The target is a PemK/MazF family toxin of a type II toxin-antitoxin system from Acidimicrobiia: MRAGDVVRIDFGVPIGSEPGFVRPAVVVTADLVLEARPRTIHVVPITSNTRRRLPTEVPVSAAALDRPSAAQCHLCTVVRIQRVEEGDFGEIGAAALAEVRSLLGDLLDIG

The starting design is a 65-residue minibinder: SELLQKIRRMMDEAAEKAEKAKRELAQLQKEGVSTDEAEAIWSKIRLALSKPIIEAINELKRLES

The two are predicted to dock like this:
Amino acid sequence: MRAGDVVRIDFGVPIGSEPGFVRPAVVVTADLVLEARPRTIHVVPITSNTRRRLPTEVPVSAAALDRPSAAQCHLCTVVRIQRVEEGDFGEIGAAALAEVRSLLGDLLDIG
Amino acid sequence: SELLQKIRRMMDEAAEKAEKAKRELAQLQKEGVSTDEAEAIWSKIRLALSKPIIEAINELKRLES
Repeated sequence: MRAGDVVRIDFGVPIGSEPGFVRPAVVVTADLVLEARPRTIHVVPITSNTRRRLPTEVPVSAAALDRPSAAQCHLCTVVRIQRVEEGDFGEIGAAALAEVRSLLGDLLDIG
Repeated sequence: SELLQKIRRMMDEAAEKAEKAKRELAQLQKEGVSTDEAEAIWSKIRLALSKPIIEAINELKRLES
């Protein structure tokens, strides 16, 4: 598992309009932290509903995403690793990951 | 290292708090709290739980460069 990988995650029952149940997400936890075999990871959910172009969404593509998709940075959350489905779903690529990380920094007021 | 272990513990604690908060908000939503209100509260909670962890990870990346 590396940062930028697409994973499928069981988010459970949705709160408000957030994605729920099993949905794709991008791993944003640093590779150095992932090497330490953490029990939890930070993820950004991915949506195929791109008609609403929020300023907090980053366009993404990966092998397992068969439609135009976006990473919803405002829905960044921490999940236990057991919620991650096994499998290879591709990655969003370095440029998209850098955009996601930059937007997360803006949302969290981190320099 | 000690910093990585601290980050792991912080992430585990945040995940536990997030799961508990999500369950409580989902119950309130079933009981009549509006979808918009529940989403706003949850948004604040998950960002507040994530900020100190992401700051610690960024510090680790800086020291490892």

The binder lays two helices across a site of mixed chemistry. On the target, Leu32, Val33, Leu108 and Ile110 offer hydrophobic surface, while Arg39, Arg80 and Arg83 present positive charge to the binder's first helix. Both helices meet a target loop running from Phe11 to Glu18. All structures and changes in binding described here are computed, not measured. Each round edits the working design, the best sequence so far.

## Round 1: T35L and K51V

Binding by the T35L/K51V variant is predicted to trail far behind that of the starting design. Before the edits, Thr35 rests on target Gly16, and Lys51 lies against target Leu108 and hydrogen-bonds to its backbone. Valine cannot make that bond, but the variant has no reliable pose, and neither edit can be blamed alone. Both are dropped.

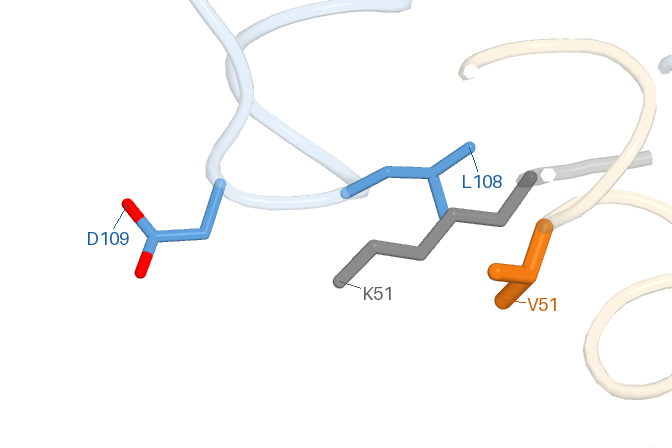
K51V beside target Leu108 and Asp109, with the old side chain in gray, the new one in orange and target residues in blue. The close-ups each come from a single predicted structure, whose polar contacts are dashed; the description keeps to bonds found in a majority of the models.

## Round 2: E39N

The computed verdict on E39N is neutral for binding. Like glutamate, asparagine hydrogen-bonds to the side chain and backbone of target Ser17, which suggests that these bonds need no charge. The working design keeps Glu39.

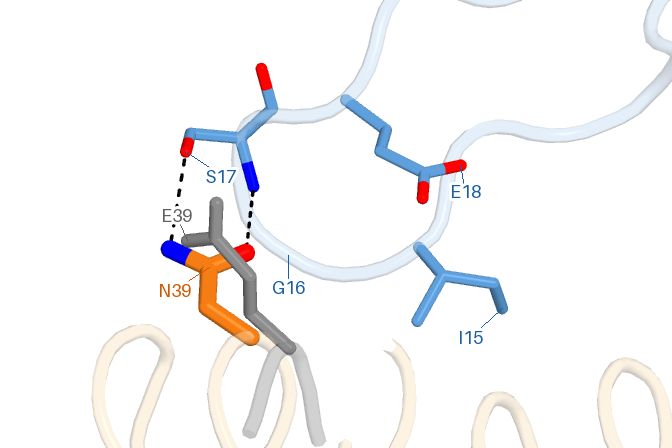
E39N beside target Ile15, Gly16, Ser17 and Glu18.

## Round 3: R46A

Under R46A, predicted binding is better. Arg46, in helix 2, hydrogen-bonds to the backbone of target His74 and lies against Leu75 and Thr77, whereas alanine only grazes this surface. Elsewhere, binder Glu39 gains a salt bridge to target Arg52, Ala26 meets target Val13, and Gln29 bonds to the backbone of target Pro14, although Trp42 loses its bond to target Glu18. Removing the long side chain may let the helices settle more favorably. R46A is carried forward.

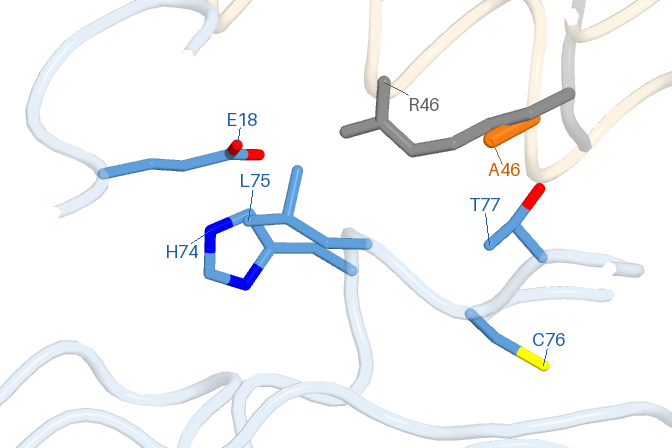
R46A near target His74, Leu75, Cys76 and Thr77.

## Round 4: D12L

Should the binder carry D12L, its affinity is expected to fall sharply. Asp12, in helix 1, forms a salt bridge with target Arg39 in the working design. Leucine is similarly branched but offers no polar partner, which may explain why the variant cannot be placed with confidence. Asp12 stays.

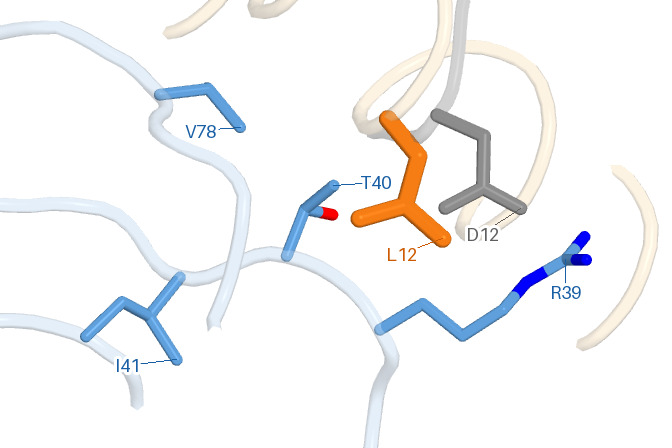
D12L laid onto the earlier design's pose, near target Arg39 and Thr40.

## Round 5: D12K

Modelled binding by the D12K variant falls far short of the working design's. No dependable pose emerges. Lysine replaces the acid paired with target Arg39 with a positive charge, plausibly turning attraction into repulsion. The edit is discarded.

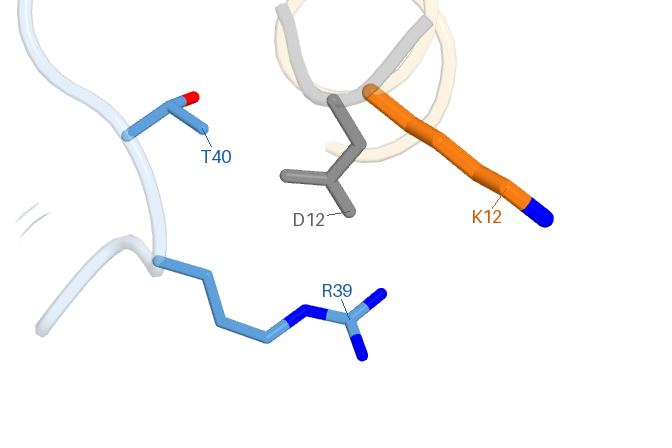
D12K laid onto the earlier design's pose, beside target Arg39 and Thr40.

## Round 6: A38Y and E64F

Together, A38Y and E64F are predicted to be strongly destabilizing for binding. Near opposite ends of helix 2, Ala38 brushes target Ile15 and Gly16, and Glu64 rests on target Leu32. Either aromatic ring might crowd its site, but the variant gives no trustworthy pose and the effects cannot be separated. Neither edit is kept.

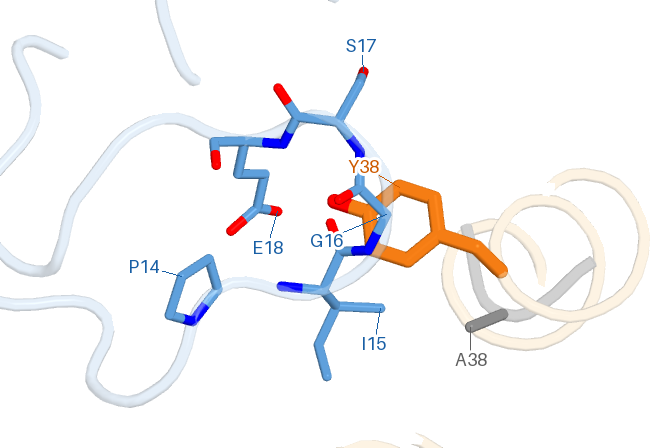
A38Y laid onto the earlier design's pose, beside target Pro14 through Glu18.

## Round 7: A26P

With A26P, computed binding is far worse. Ala26 touches target Val13 from helix 1. Proline lacks the backbone hydrogen that a helix uses for bonding, so it probably distorts this segment, and the variant's placement is uncertain. Ala26 remains.

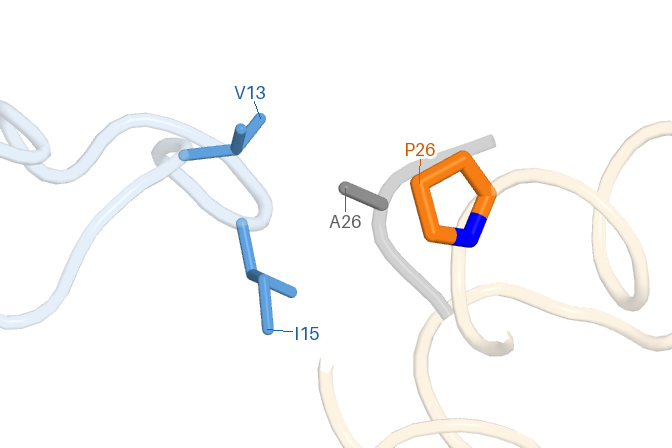
A26P near target Val13 and Ile15.

## Round 8: I57V

If the binder carries I57V, its predicted affinity rises greatly. Ile57, in helix 2, presses against target Val33, while valine, one carbon smaller, only skims target Ala30 and Val33. Binder Asp12 gains a hydrogen bond to target Thr40, and Ile54 comes to rest on target His42. The benefit seems to come from better seating elsewhere, since the local contact diminishes. I57V joins the working design.

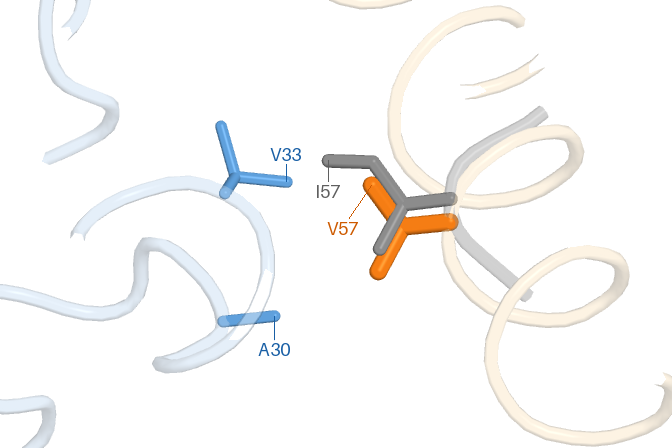
I57V facing target Ala30 and Val33.

## Round 9: L25V and T35P

Binding by the L25V/T35P variant is predicted to surpass that of the working design. Position 25 still touches target Ile15, position 35 still touches target Gly16, and Gln29 loses its bond to target Pro14, so the contacts do not explain the gain. Proline often suits the start of a helix and may steady helix 2, but neither edit is tested alone. Both are carried forward.

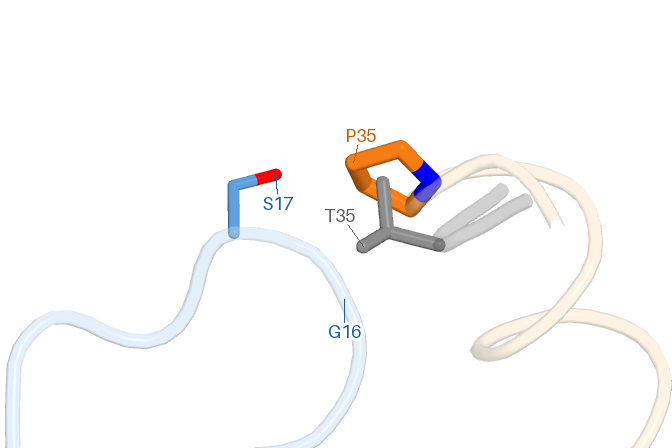
T35P beside target Gly16 and Ser17.

## Round 10: A26L and L47R

For A26L with L47R, the predicted effect on binding is neutral. Leu26 keeps alanine's contact with target Val13 and adds target Ile15, while Arg47 lies on target His74 and Leu108 as leucine does. Binder Lys22 gains a bond to the backbone of target Val13, but Ile53 leaves target His42, so gains and losses may cancel. Neither edit is adopted.

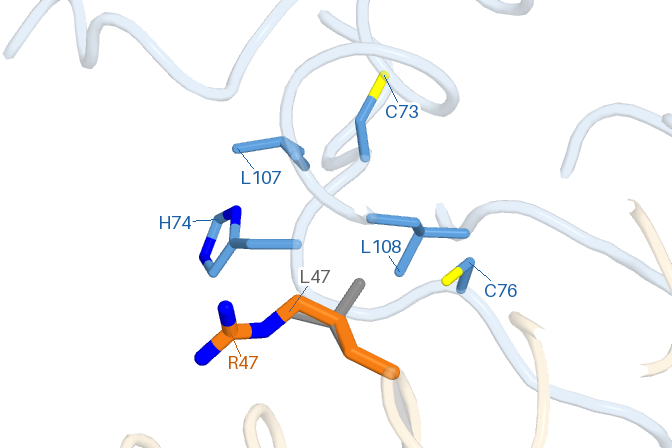
L47R among target Cys73, His74, Cys76, Leu107 and Leu108.

## Round 11: V25M

Under V25M, modelled binding is much worse. Val25 sits against target Ile15, and the methionine variant finds no convincing pose. Since valine and leucine both fit, methionine's greater reach may be the difficulty. Val25 is retained.

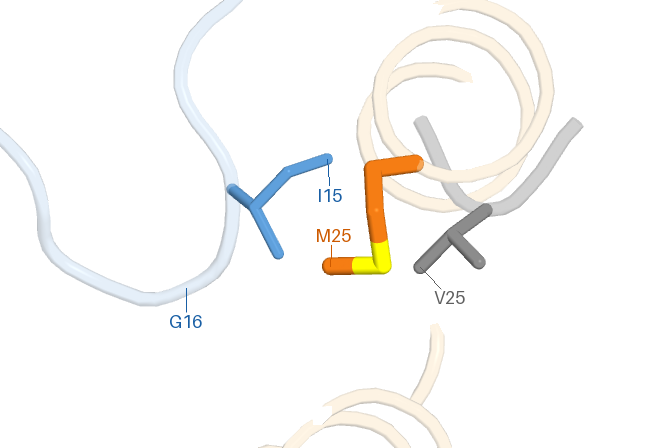
V25M laid onto the earlier design's pose, near target Ile15 and Gly16.

## Round 12: A38I

Should the binder carry A38I, its affinity is predicted to fall. Alanine lightly touches target Ile15 and Gly16, but isoleucine grazes only Gly16. Despite some new contacts elsewhere, binder Glu19 loses its salt bridge to target Arg80, and Lys22 leaves target Ile15 and nears the like charge of target Arg83. Bulk beside the loop appears to shift the binder. Ala38 stays.

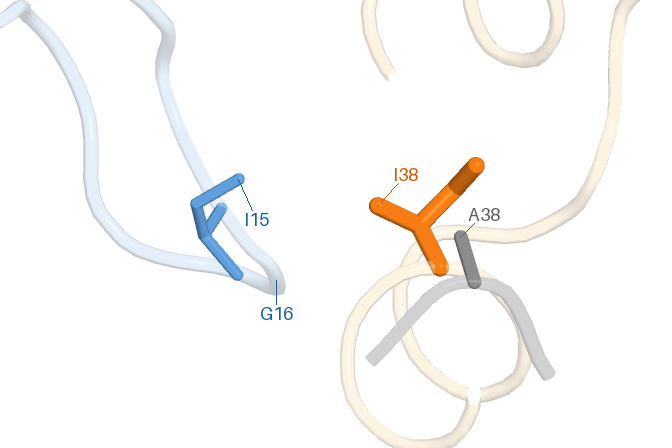
A38I beside target Ile15 and Gly16.

## Round 13: Q29I

Predicted binding by the Q29I variant resembles that of the working design. Gln29, late in helix 1, hydrogen-bonds to the backbone of target Gly16, whereas isoleucine just reaches target Ile15. The bond therefore seems dispensable, though Gln29 is kept.

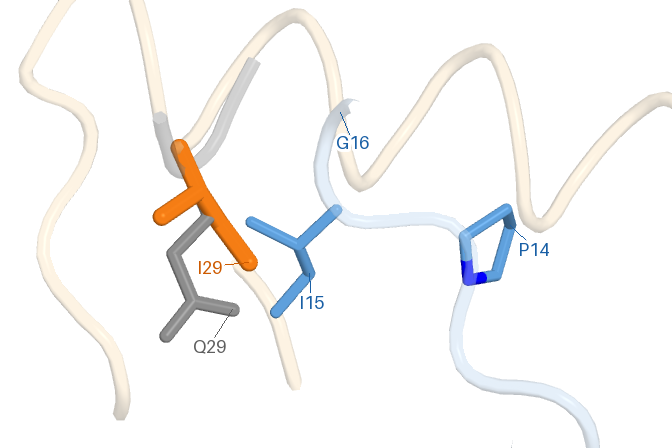
Q29I near target Pro14, Ile15 and Gly16.

## Round 14: A18I and E55S

The computed verdict on A18I with E55S is destabilizing for binding. Ile18 makes fuller contact with target Val78 than alanine does, but binder Ala14 and Ala15 lose that residue, and Ala15 also leaves target Thr40. Ser55 retains little of glutamate's contact with target Ile110. Either a propped-up helix 1 or thinner packing by helix 2 could be responsible. Both edits are dropped.

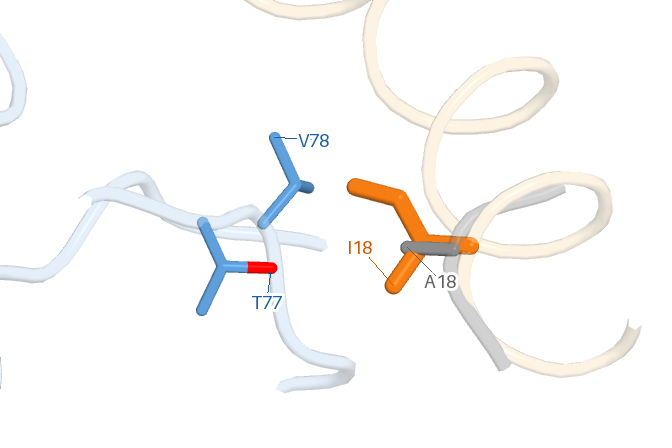
A18I facing target Thr77 and Val78.

## Round 15: L4I and P35S

Under L4I and P35S, predicted binding is essentially unaffected. Position 4, early in helix 1, trades target Val33 and Ala36 for Leu32, while binder Ile7 takes up Val33 and Arg8 engages target Arg37 and Pro38, perhaps in compensation. Serine touches target Gly16 as proline does, suggesting that the ring is not essential. The working design is unchanged.

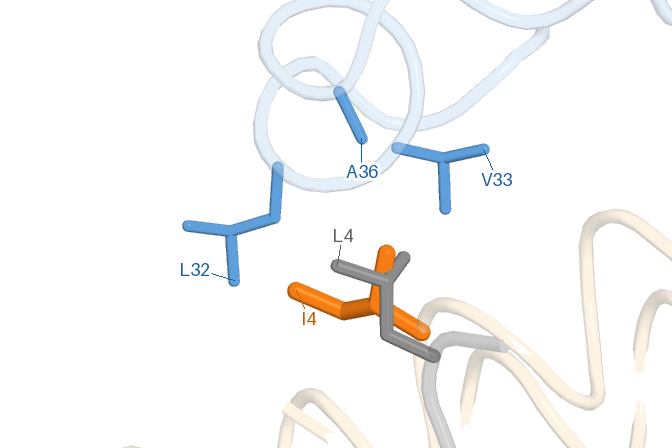
L4I near target Leu32, Val33 and Ala36.

## Round 16: K22Q

If the binder carries K22Q, its affinity is expected to hold steady. Glutamine preserves lysine's bond to the backbone of target Phe11 and its contact with target Ile15, and adds a bond to the backbone of target Val13. A neutral hydrogen-bond donor apparently suffices. Lys22 remains.

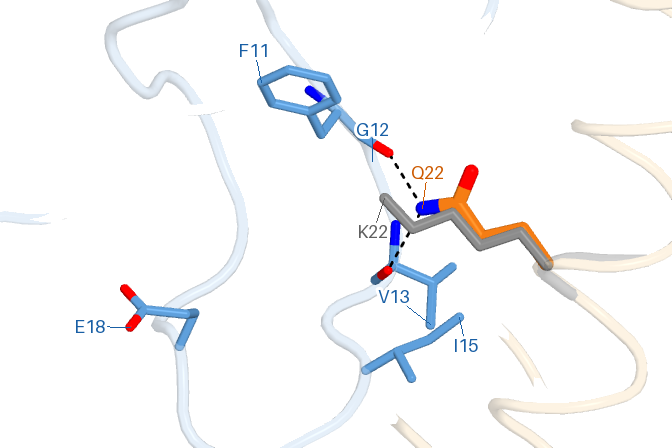
K22Q beside target Phe11, Val13, Ile15 and Glu18.

## Round 17: D12E and K51M

Binding by the D12E/K51M variant is computed to lag far behind that of the working design. Glu12 exchanges aspartate's hydrogen bond to target Thr40 for a salt bridge to target Arg39. Met51 still touches target Leu108 but loses lysine's bond to its backbone and the contact with target Ile110. Binder Ile54 and Glu64 also leave target His42 and Leu32, respectively. Either lost hydrogen bond could matter, and neither edit is kept.

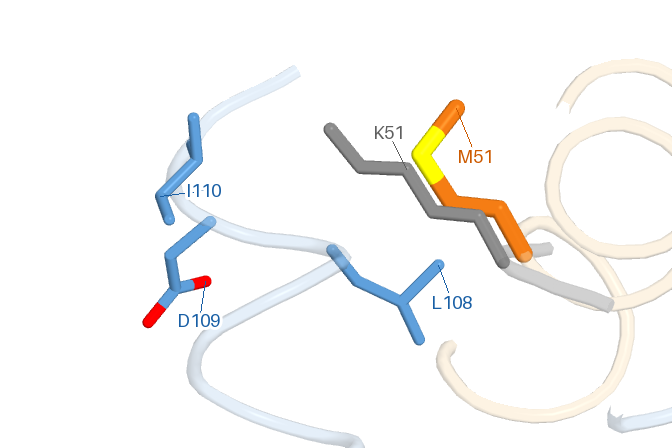
K51M beside target Leu108, Asp109 and Ile110.

## Round 18: D12R and E64F

D12R with E64F is modelled as severely destabilizing for binding. Asp12 bonds to target Thr40 and Glu64 touches target Leu32, but the variant cannot be positioned reliably. Repulsion between the new arginine and target Arg39 would agree with round 5, although Phe64 may also contribute. Both edits are discarded.

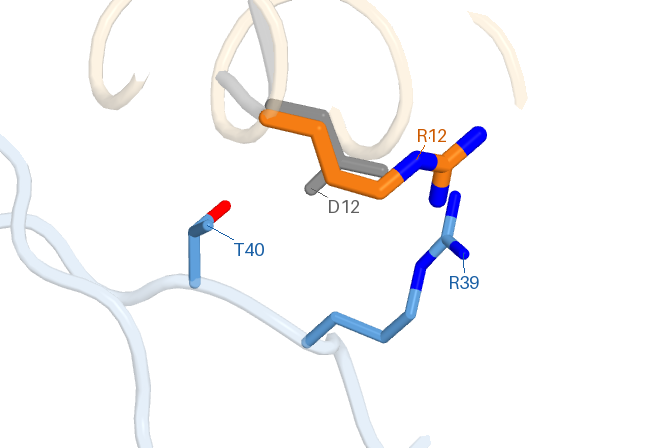
D12R laid onto the earlier design's pose, beside target Arg39 and Thr40.

## Round 19: E19D

Under E19D, predicted binding is about the same. The shorter acid gives up packing against target Arg80 but keeps the salt bridges to both Arg80 and Arg83, so charge seems to matter more than length at this point on helix 1. Glu19 stays.

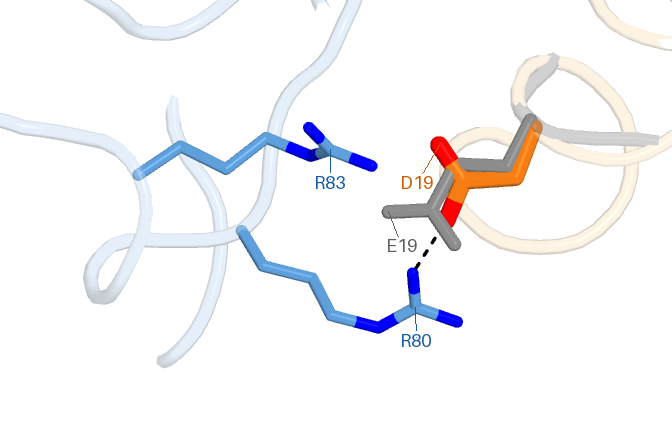
E19D facing target Arg80 and Arg83.

## The resulting design

The best design carries L25V, T35P, R46A and I57V, and is predicted to bind far better than the start, with a confidently modelled interface: SELLQKIRRMMDEAAEKAEKAKREVAQLQKEGVSPDEAEAIWSKIALALSKPIIEAVNELKRLES

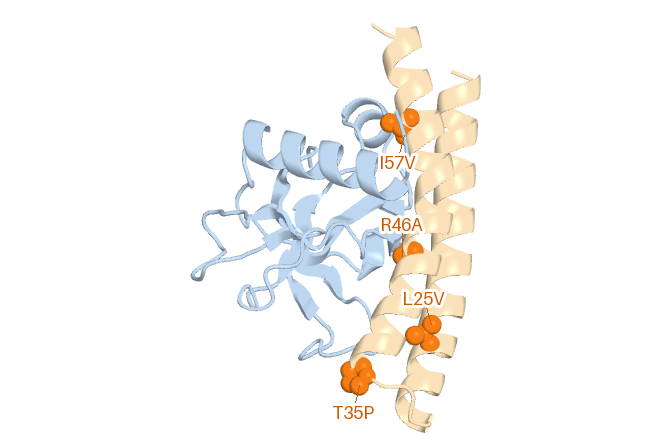
The whole final complex, with the target in pale blue, the binder in pale orange and side chains that differ from the start as orange spheres.

## What this target wants

On helix 1, the predictions favor acids facing the target's arginines. Position 19 accepts glutamate or aspartate opposite target Arg80 and Arg83. Position 12, near target Arg39 and Thr40, does best with aspartate, and leucine or lysine there is very costly. On helix 2, they favor keeping Lys51 against the backbone of target Leu108, although it is only ever replaced alongside another edit.

Hydrophobic side chains supply much of the remaining modelled interface: Met11 on target Thr40 and Ile41, Val25 and Trp42 on target Ile15, and Ile53 and Ile54 on target His42. Of these, only position 25 is varied. Binder positions 22, 29 and 39 each tolerate the one substitution tried.

Above all, the predictions favor compact residues where the helices approach the target, with alanine at 38 and 46 and valine at 57. They argue against methionine at 25, proline at 26 and added bulk at 38. On this surface, a smaller side chain can give up contacts of its own and still improve the predicted fit of the whole binder.